Scientist: The target is an ApbE family protein from Bacteroidota: MILAKSQAYQPRLYREAMGNSRWESLTVAHRQTDLWVAVDKRSFHPHIRNYVSDRIRHYRAILDDHIAGHPDFLTALAPIAPPFGVHPLIAEMAEASKIAGTGPMSAVAGALAERICYDIISQFGAQEVIVENGGDIFMQLTEPVTVSIYAGNSPLSEKLALTPDAAHSPLSLCCSSSTVGHALSFGTADACMVACRSGALADALATAFCNMVKTDESVQEVTQKALEMTEVKAIVIIRGDKVGMGGQIKVTLI

The starting design is a 64-residue minibinder: MKEDVDFELDFEELAEELKKLIKKKGKSAKSFEYKKKRDPDRAILMFDFKQLEELIEFLKKEKK

The predicted pose of the binder on its target:
Amino acid sequence: MILAKSQAYQPRLYREAMGNSRWESLTVAHRQTDLWVAVDKRSFHPHIRNYVSDRIRHYRAILDDHIAGHPDFLTALAPIAPPFGVHPLIAEMAEASKIAGTGPMSAVAGALAERICYDIISQFGAQEVIVENGGDIFMQLTEPVTVSIYAGNSPLSEKLALTPDAAHSPLSLCCSSSTVGHALSFGTADACMVACRSGALADALATAFCNMVKTDESVQEVTQKALEMTEVKAIVIIRGDKVGMGGQIKVTLI
Amino acid sequence: MKEDVDFELDFEELAEELKKLIKKKGKSAKSFEYKKKRDPDRAILMFDFKQLEELIEFLKKEKK
């Protein structure tokens, strides 16, 4: 039971991830980080697993070193301005949290997914890569992929999906939930999925918007607020039997 | 014939199909709180699960 929780919550890569004609996939676990990685079959390389494991350790060491010198970076629920000269990972998390109005750790899963995705592309020349980190996705695509939205016990769970294509790529899809998973939450949304070009920003915004959804009325208000940001390429908020959505990315009705 | 056919639409197409469904059924637009703007990227769709089911059935009939 307990071991299944590290893989229990994640958005579903509907149909594309289940077909073996396009993707080779693997799971890489290191301490608190579990990544699901998919690479197009033509670009797959047997060294990807160990390489990704090494890159996770690399970014975790950077994060741990920063936290050791700045313990509030780990625990803050509000933005923190970083010192000059911090590693770009730290700077990106801090900037995303400033924009979203959240603590910098709200951006970590999306930031890591993005960096690992680019690392795989750079190291192996991969044409298509998907990296999923605890419900937070970063992808580079040459053809469309459909990503369903898991919303726990909502009747809308896995009935709606976003279908980004190559024109949206590279792209992050990050999802947060007040009722599913282990993240600290102050809201009531069953799912809040945000699409951005930045993984750190999508992750932080998904957390922020999810926390703002308190009632059925706030679904509309938060959806409107999200779409006023040019960085938000799509938003989907599910609470109970209701959904608010908008953006530039195609929707698939399942 | 066995086809659960998924429907893939952009937000403008989805909004238009919802408007057709609402007009045909004469339902309130309460769950469809939408102000069409000159910038479609800021358009919002609001609906519930029952409306989604009705929309899917409506789209299946249009496909024939």
């Amino acid at each position: 039971m307990i071991l299944a929780k590290s893989q229990a919550y994640q958005p579903r890569l509907y149909r594309e991830a289940m077909g073996n004609s396009r993707w080779e996939s693997l799971t890489v676990a290191h301490r608190q980080t579990d990544l699901w990685v998919a690479v197009d079959k033509r670009s797959f390389h047997p060294h990807i697993r160990n390489y990704v494991s090494d890159r996770i350790r690399h970014y975790r060491a950077i994060l741990d070193d920063h936290i050791a010198g700045h313990p509030d970076f780990l625990t803050a629920l509000a933005p923190i301005a970083p010192p000059f000269g911090v590693h770009p990972l730290i700077a990106e998390m801090a900037e995303a949290s400033k924009i979203a109005g959240t603590g910098p750790m709200s951006a970590v899963a999306g930031a890591l997914a993005e960096r690992i995705c680019y690392d795989i592309i750079s190291q192996f020349g991969a044409q298509e890569v998907i990296v999923e980190n605890g419900g937070d996705i970063f992808m580079q695509l040459t053809e469309p992929v459909t990503v369903s939205i898991y919303a726990g016990n909502s009747p809308l769970s896995e009935k709606l999906a976003l279908t980004p294509d190559a024109a949206h790529s590279p792209l992050s899809l990050c999802c947060s939930s007040s009722t599913v998973g282990h993240a600290l939450s102050f809201g009531t949304a069953d799912a809040c999925m945000v699409a951005c070009r930045s993984g750190a920003l999508a992750d932080a915004l998904a957390t922020a918007f999810c926390n703002m959804v308190k009632t059925d009325e706030s679904v509309q208000e938060v959806t409107q607020k999200a779409l006023e940001m040019t960085e938000v390429k799509a938003i989907v908020i599910i609470r109970g039997d209701k959904v608010g959505m908008g953006g530039q990315i195609k929707v698939t009705l399942i | 014939m066995k086809e659960d056919v998924d429907f893939e639409l952009d937000f403008e197409e989805l909004a238009e199909e919802l408007k057709k469904l609402i007009k045909k059924k004469g339902k309130s637009a309460k769950s469809f709180e939408y102000k069409k703007k000159r910038d479609p990227d800021r358009a919002i769709l609001m609906f519930d699960f029952k409306q989604l089911e009705e929309l899917i059935e409506f789209l299946k009939k249009e496909k024939k």

How does it sit?

Colleague: Binder Phe7 and Leu9 pair their backbones with target Leu253 and Val251, while binder Leu45 and Phe47 pair with target Met245 and Val243. The binder's second helix covers target Pro155, Leu156, Leu160 and Leu253. All structures and binding outcomes here are computational estimates, and none has been measured.

Scientist: What if the binder takes Asp6 to Glu, Pro40 to Tyr and Leu59 to Phe? Asp6 forms a salt bridge with target Arg15, Leu59 grazes target Leu253, and Pro40 has no steady partner.

Colleague: That variant is computed to be unfavorable. Phe59 rests on Leu253, but the Arg15 bridge disappears, as does one between binder Glu8 and target Lys250. Those lost charge pairs may outweigh the added packing.

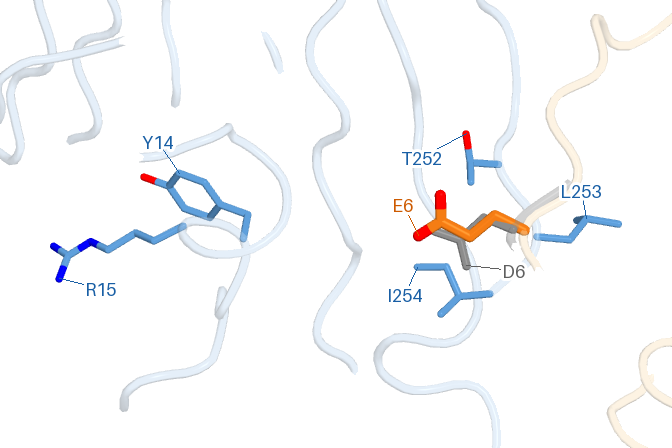
Asp6 to Glu near target Arg15 and Thr252, with the old side chain gray, the new one orange and target residues blue. Here and below, any dashes link polar atoms that lie close in one sampled model; the text goes by what most predictions agree on, which may be fewer bonds.

Scientist: And Glu8 to Thr, Lys35 to Leu and Ile44 to Val? Glu8 touches target Thr163 and Lys250, Ile44 touches target Thr223, Gln224 and Leu227, and Lys35 has no stable contact.

Colleague: Together they are computed to be favorable, and all three enter the baseline. Thr8 trades the salt bridge for a hydrogen bond to target Thr252, and Val44 releases Leu227. Threonine and valine both suit strands, which may help, though no substitution is isolated.

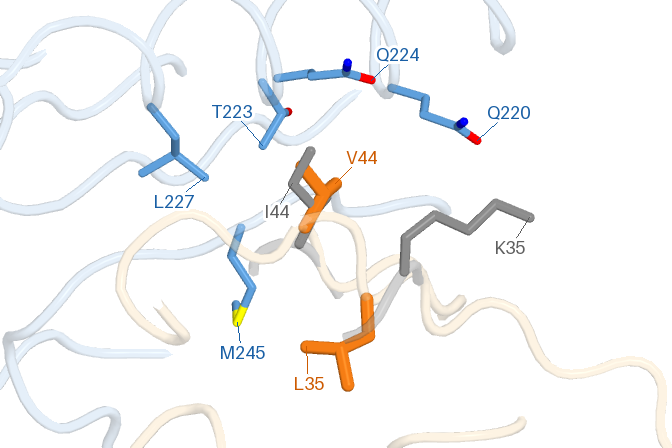
Ile44 to Val and Lys35 to Leu beside target Gln220, Thr223, Gln224 and Leu227.

Scientist: What about Asp10 to Leu, Ala43 to Thr and Phe47 to Leu? The first two only brush the target, while Phe47 lies against target Leu160, Val243 and Met245.

Colleague: The computed effect is neutral, so the baseline stays. Leu47 keeps its backbone bond but loses that packing, perhaps offset by Leu10 settling against target Lys250.

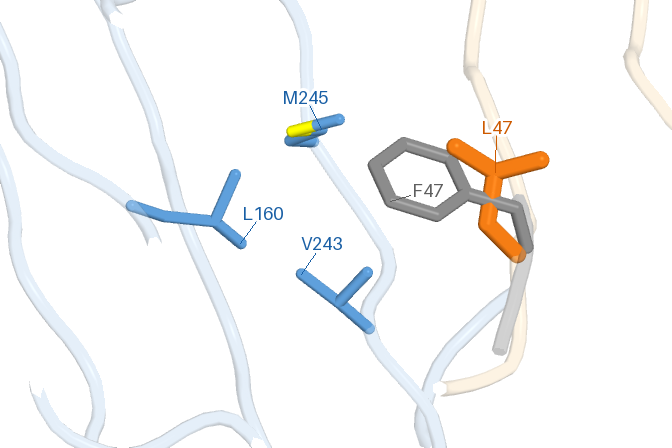
Phe47 to Leu near target Leu160, Val243 and Met245.

Scientist: Suppose Phe47 to Leu comes with Leu45 to Ile and Leu52 to Tyr. Leu45 touches target Met245, and Leu52 touches target Leu160 and Leu253.

Colleague: This is also computed to be neutral, and is not kept. Tyr52 additionally reaches target Leu156 and Lys159 and hydrogen-bonds to the backbones of target Lys159 and Ile254. Lost packing at binder position 47 may cancel that gain.

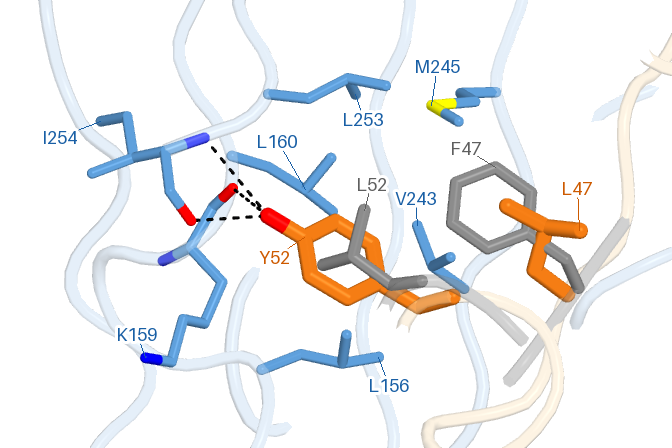
Leu52 to Tyr and Phe47 to Leu among target Leu156, Lys159, Leu160, Val243 and Ile254.

Scientist: How about Leu9 to Ala, Arg42 to Ile and Phe49 to Ala? Leu9 pairs with target Val251, Arg42 bonds to the backbone of target Leu227, and Phe49 covers target Pro155 and Leu156.

Colleague: The set is computed to be unfavorable. Both alanines keep their backbone bonds but offer less hydrophobic surface, and Ile42 touches Leu227 without the hydrogen bond. Either loss could matter.

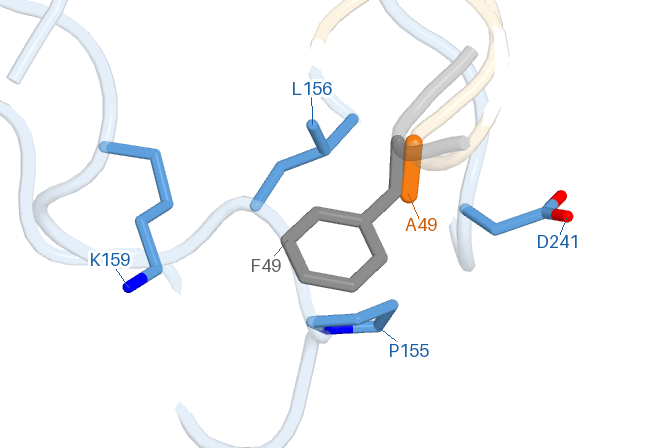
Phe49 to Ala beside target Pro155, Leu156, Lys159 and Asp241.

Scientist: What of Phe7 to Asn, Leu45 to Arg and Leu52 to Val? Phe7 and Leu52 both contact target Leu253, and Leu45 contacts target Met245.

Colleague: That is computed to be strongly unfavorable, with no reliable placement of the binder. Polar or smaller side chains probably serve these greasy surfaces poorly.

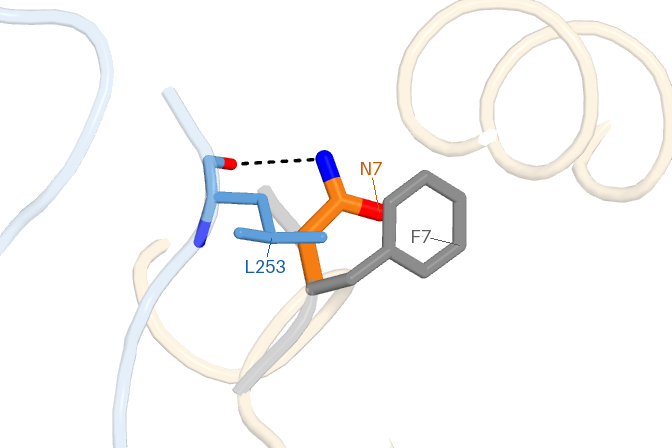
Phe7 to Asn beside target Leu253.

Scientist: And Gln51 to Leu, Leu52 to Tyr and Ile56 to Lys? Gln51 lacks a steady partner, Leu52 sits on target Leu160 and Leu253, and Ile56 shares Leu253.

Colleague: This combination is computed to be favorable and becomes the baseline. Tyr52 makes the same contacts as in the earlier tyrosine variant, now with Phe47 retained. Lys56 touches target Leu253 and Ile254 and bonds to the latter's backbone. Both side chains offer a nonpolar body with a polar tip, which plausibly suits a greasy patch edged by exposed backbone. Leu51 makes no steady contact, and individual shares are unknown.

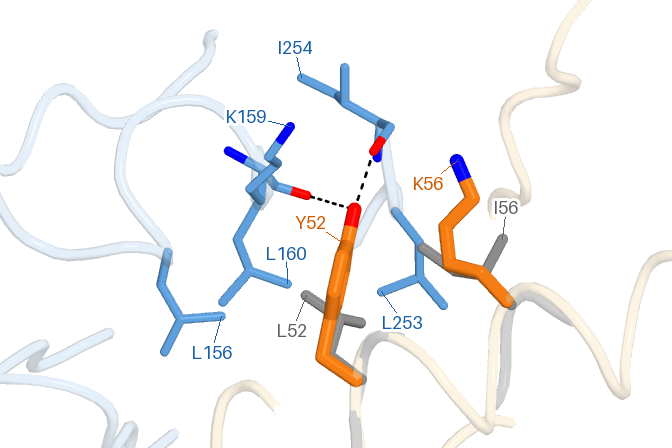
Leu52 to Tyr and Ile56 to Lys against target Leu156, Lys159, Leu160, Leu253 and Ile254.

Scientist: What happens with Leu9 to Met, Arg42 to Lys and Leu45 to Ile? Leu9 pairs with target Val251, Arg42 now leans on target Glu228, and Leu45 on target Met245.

Colleague: They are computed to make little difference, and the baseline holds. Lys42 forms a salt bridge with Glu228, while Ile45 loses its Met245 packing. The backbone pairing survives, which may explain the tolerance.

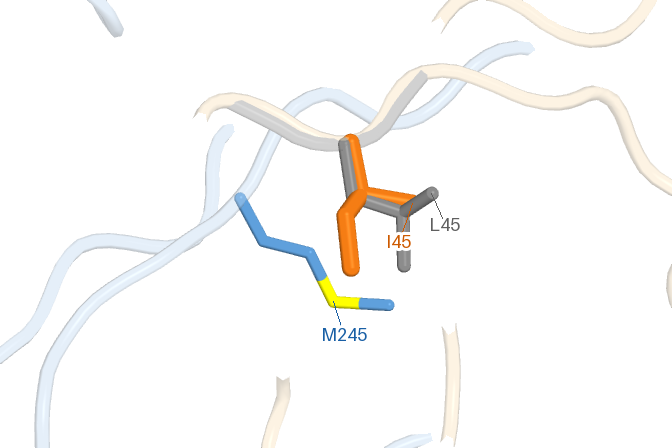
Leu45 to Ile beside target Met245.

Scientist: Consider Leu14 to Ile, Val44 to Pro and Phe49 to Tyr. Leu14 touches target Val251 and Leu253, Val44 target Thr223 and Gln224, and Phe49 target Pro155, Leu156 and Lys159.

Colleague: Here the variant is computed to be strongly unfavorable. Ile14 loses Val251 and Tyr49 loses Lys159, but other contacts appear, so contacts hardly explain the drop. Proline lacks a backbone NH and may distort the binder's strand.

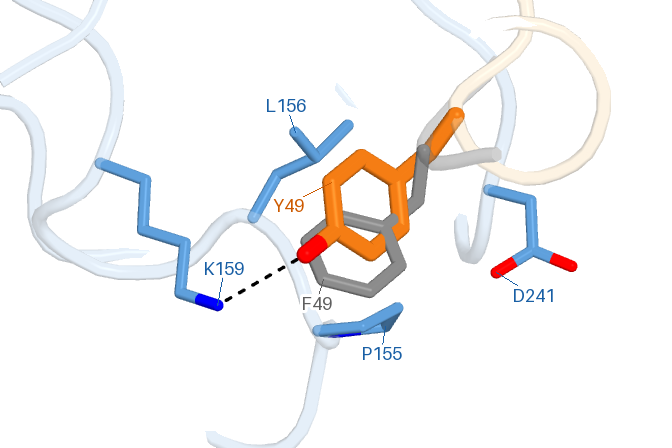
Phe49 to Tyr near target Pro155, Leu156, Lys159 and Asp241.

Scientist: What about Asp10 to Glu, Asp41 to Val and Lys56 to Gln? They touch target Lys250 (lightly), Gln248, and Leu253 with Ile254, respectively.

Colleague: No dependable pose emerges, and the result is computed to be highly unfavorable. Glutamine may fail to replace lysine at Ile254, or valine may disturb the binder's loop.

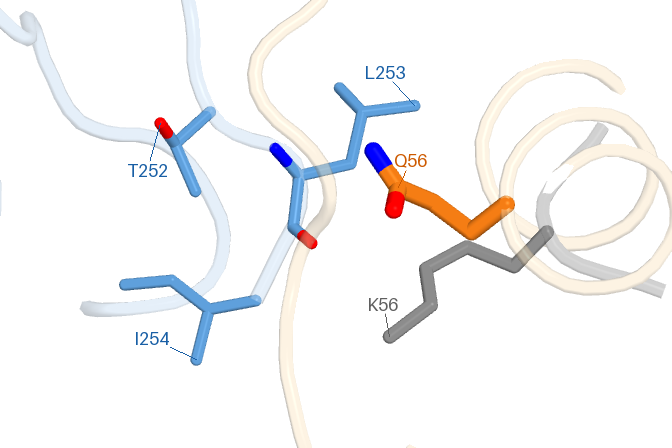
Lys56 to Gln, overlaid on the baseline pose, near target Thr252, Leu253 and Ile254.

Scientist: And if Phe49 to Tyr accompanies Leu9 to Met and Arg42 to Lys? Phe49 covers the target's Pro155 loop, Leu9 pairs with target Val251, and Arg42 meets target Glu228.

Colleague: That is computed to be neutral and is not adopted. Tyr49 still covers Pro155 and Leu156, while Lys42 only skims Glu228. Tyrosine seems tolerated, which points to Ile14 or Pro44 in the earlier drop.

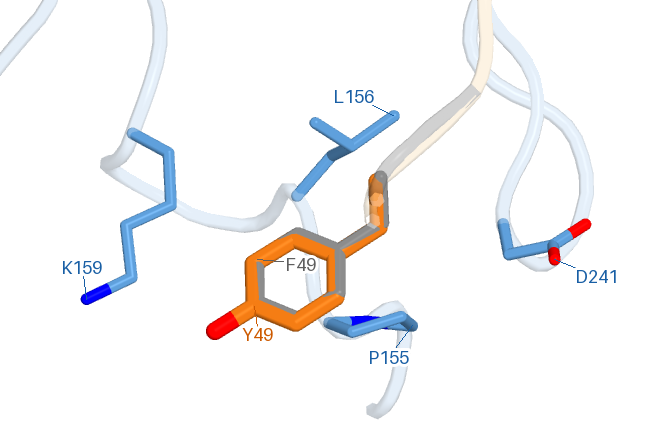
Phe49 to Tyr alongside target Pro155, Leu156, Lys159 and Asp241.

Scientist: What of Glu33 to Asp, Lys37 to Glu and Tyr52 to Asp? Glu33 grazes target Gln220, Lys37 touches target Gln224, and Tyr52 spans the target's leucine patch.

Colleague: They are computed to be very unfavorable, leaving the pose uncertain. Short, charged aspartate at binder position 52 is a likely cause, since it cannot reproduce the ring's packing or reach.

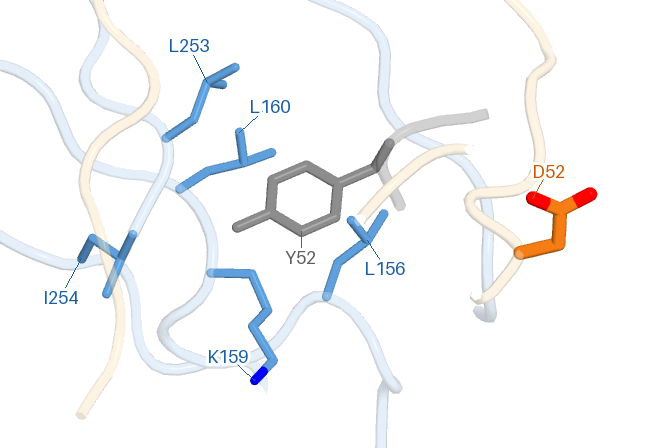
Tyr52 to Asp, overlaid on the baseline pose, among target Leu156, Lys159, Leu160, Leu253 and Ile254.

Scientist: How about Val44 to Thr, Met46 to Trp and Phe47 to Arg? Val44 meets target Thr223 and Gln224, Met46 target Val219, Gln220, Val243 and Gly244, and Phe47 target Val243 and Met245.

Colleague: This too is computed to be strongly unfavorable, without a trustworthy complex. Tryptophan may crowd the methionine's space, and arginine would bring charge into a hydrophobic site.

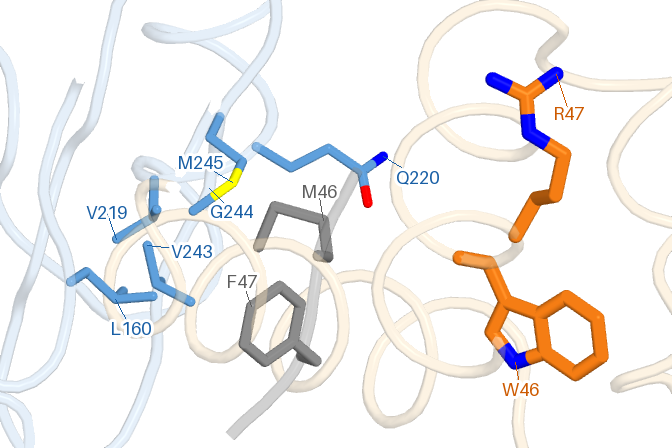
Phe47 to Arg and Met46 to Trp, overlaid on the baseline pose, near target Val219, Gln220, Val243 and Met245.

Scientist: And Leu45 to Arg, Phe47 to Tyr and Phe49 to Asp? The first two rest on target Met245, and Phe49 bonds through its backbone to target Asp241.

Colleague: The effect is computed to be sharply unfavorable, and the placement is unresolved. Asp49 could repel Asp241, while Arg45 again puts a charge on Met245. Tyr47 cannot be judged separately.

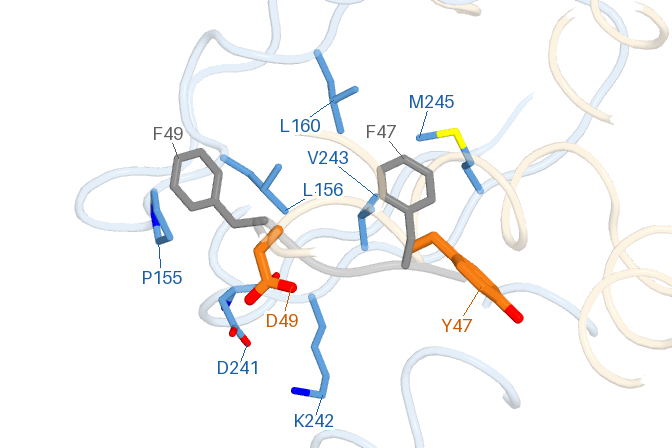
Phe47 to Tyr and Phe49 to Asp, overlaid on the baseline pose, near target Pro155, Leu156, Asp241 and Val243.

Scientist: Take Phe7 to Leu, Phe11 to Asn and Val44 to Gln. Phe7 covers target Leu253, Phe11 target Met245 and Gly246, and Val44 target Thr223 and Gln224.

Colleague: That variant is computed to be strongly unfavorable, with no convincing pose. Glycine leaves a flat surface that a ring can cover, probably much better than asparagine can.

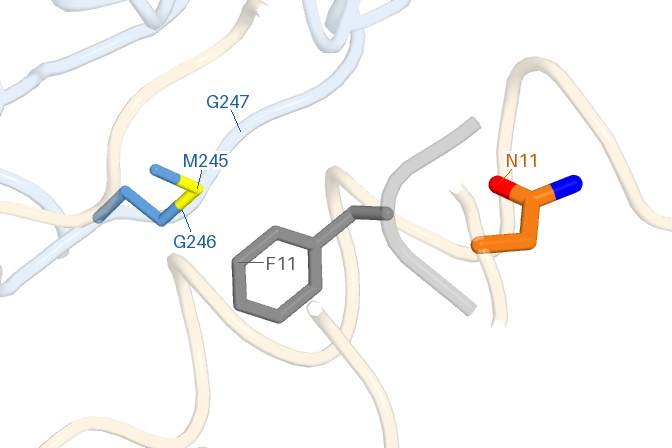
Phe11 to Asn, overlaid on the baseline pose, above target Met245, Gly246 and Gly247.

Scientist: What about Leu35 to Val, Asp41 to Thr and Arg42 to Ser? They currently touch target Gln220, Gln248 and Glu228, respectively.

Colleague: These are computed to be unfavorable. Thr41 keeps Gln248, but Val35 only brushes Gln220, and Ser42 meets target Leu227 instead of Glu228. Binder Leu14 also loses its target contacts, suggesting a looser fit.

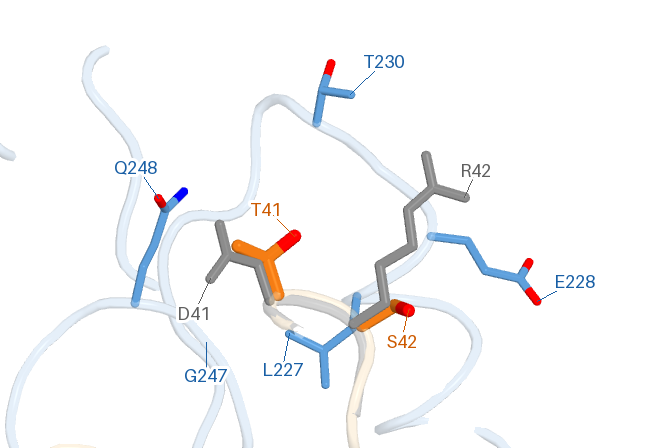
Asp41 to Thr and Arg42 to Ser near target Leu227, Glu228 and Gln248.

Scientist: And Asp10 to Val, Leu55 to Phe and Leu59 to Arg? Asp10 skims target Lys250, Leu55 rests on target Leu253, and Leu59 grazes it.

Colleague: They are computed to be strongly unfavorable, and the binder has no clear position. Extra bulk and charge around Leu253 might disrupt packing, though the cause is uncertain.

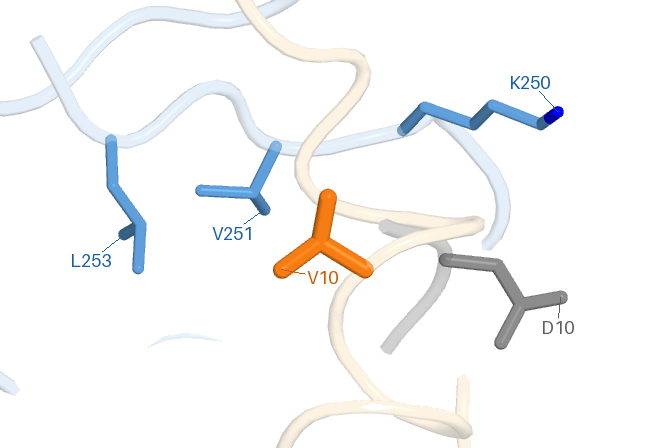
Asp10 to Val, overlaid on the baseline pose, near target Lys250, Val251 and Leu253.

Scientist: Which design comes out best?

Colleague: The baseline carrying Thr8, Leu35, Val44, Leu51, Tyr52 and Lys56 is computed to be far more favorable than the start, with a confidently predicted interface. Its sequence is: MKEDVDFTLDFEELAEELKKLIKKKGKSAKSFEYLKKRDPDRAVLMFDFKLYEELKEFLKKEKK

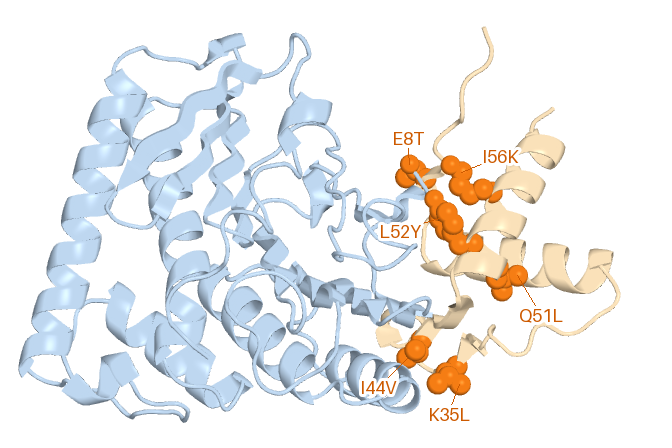
The final complex, with the target pale blue, the binder pale orange and side chains that differ from the start as orange spheres.

Scientist: What does this target want from a binder?

Colleague: The predictions favor backbone pairing through binder positions 7, 9, 45 and 47, backed by hydrophobic side chains: phenylalanine at 7, 11 and 47, leucine at 14, 45 and 55, methionine at 46, and an aromatic ring at 49. They favor threonine at 8 and valine at 44 on the strands, and tyrosine at 52 and lysine at 56 to reach the target's backbone. Position 42 accepts arginine or lysine near target Glu228.

Because the substitutions come in groups, the cautions are inferences. The predictions argue against charge at binder positions 45, 47, 49 and 52, small polar replacements for the rings at 7 and 11, and proline in the strand at 44.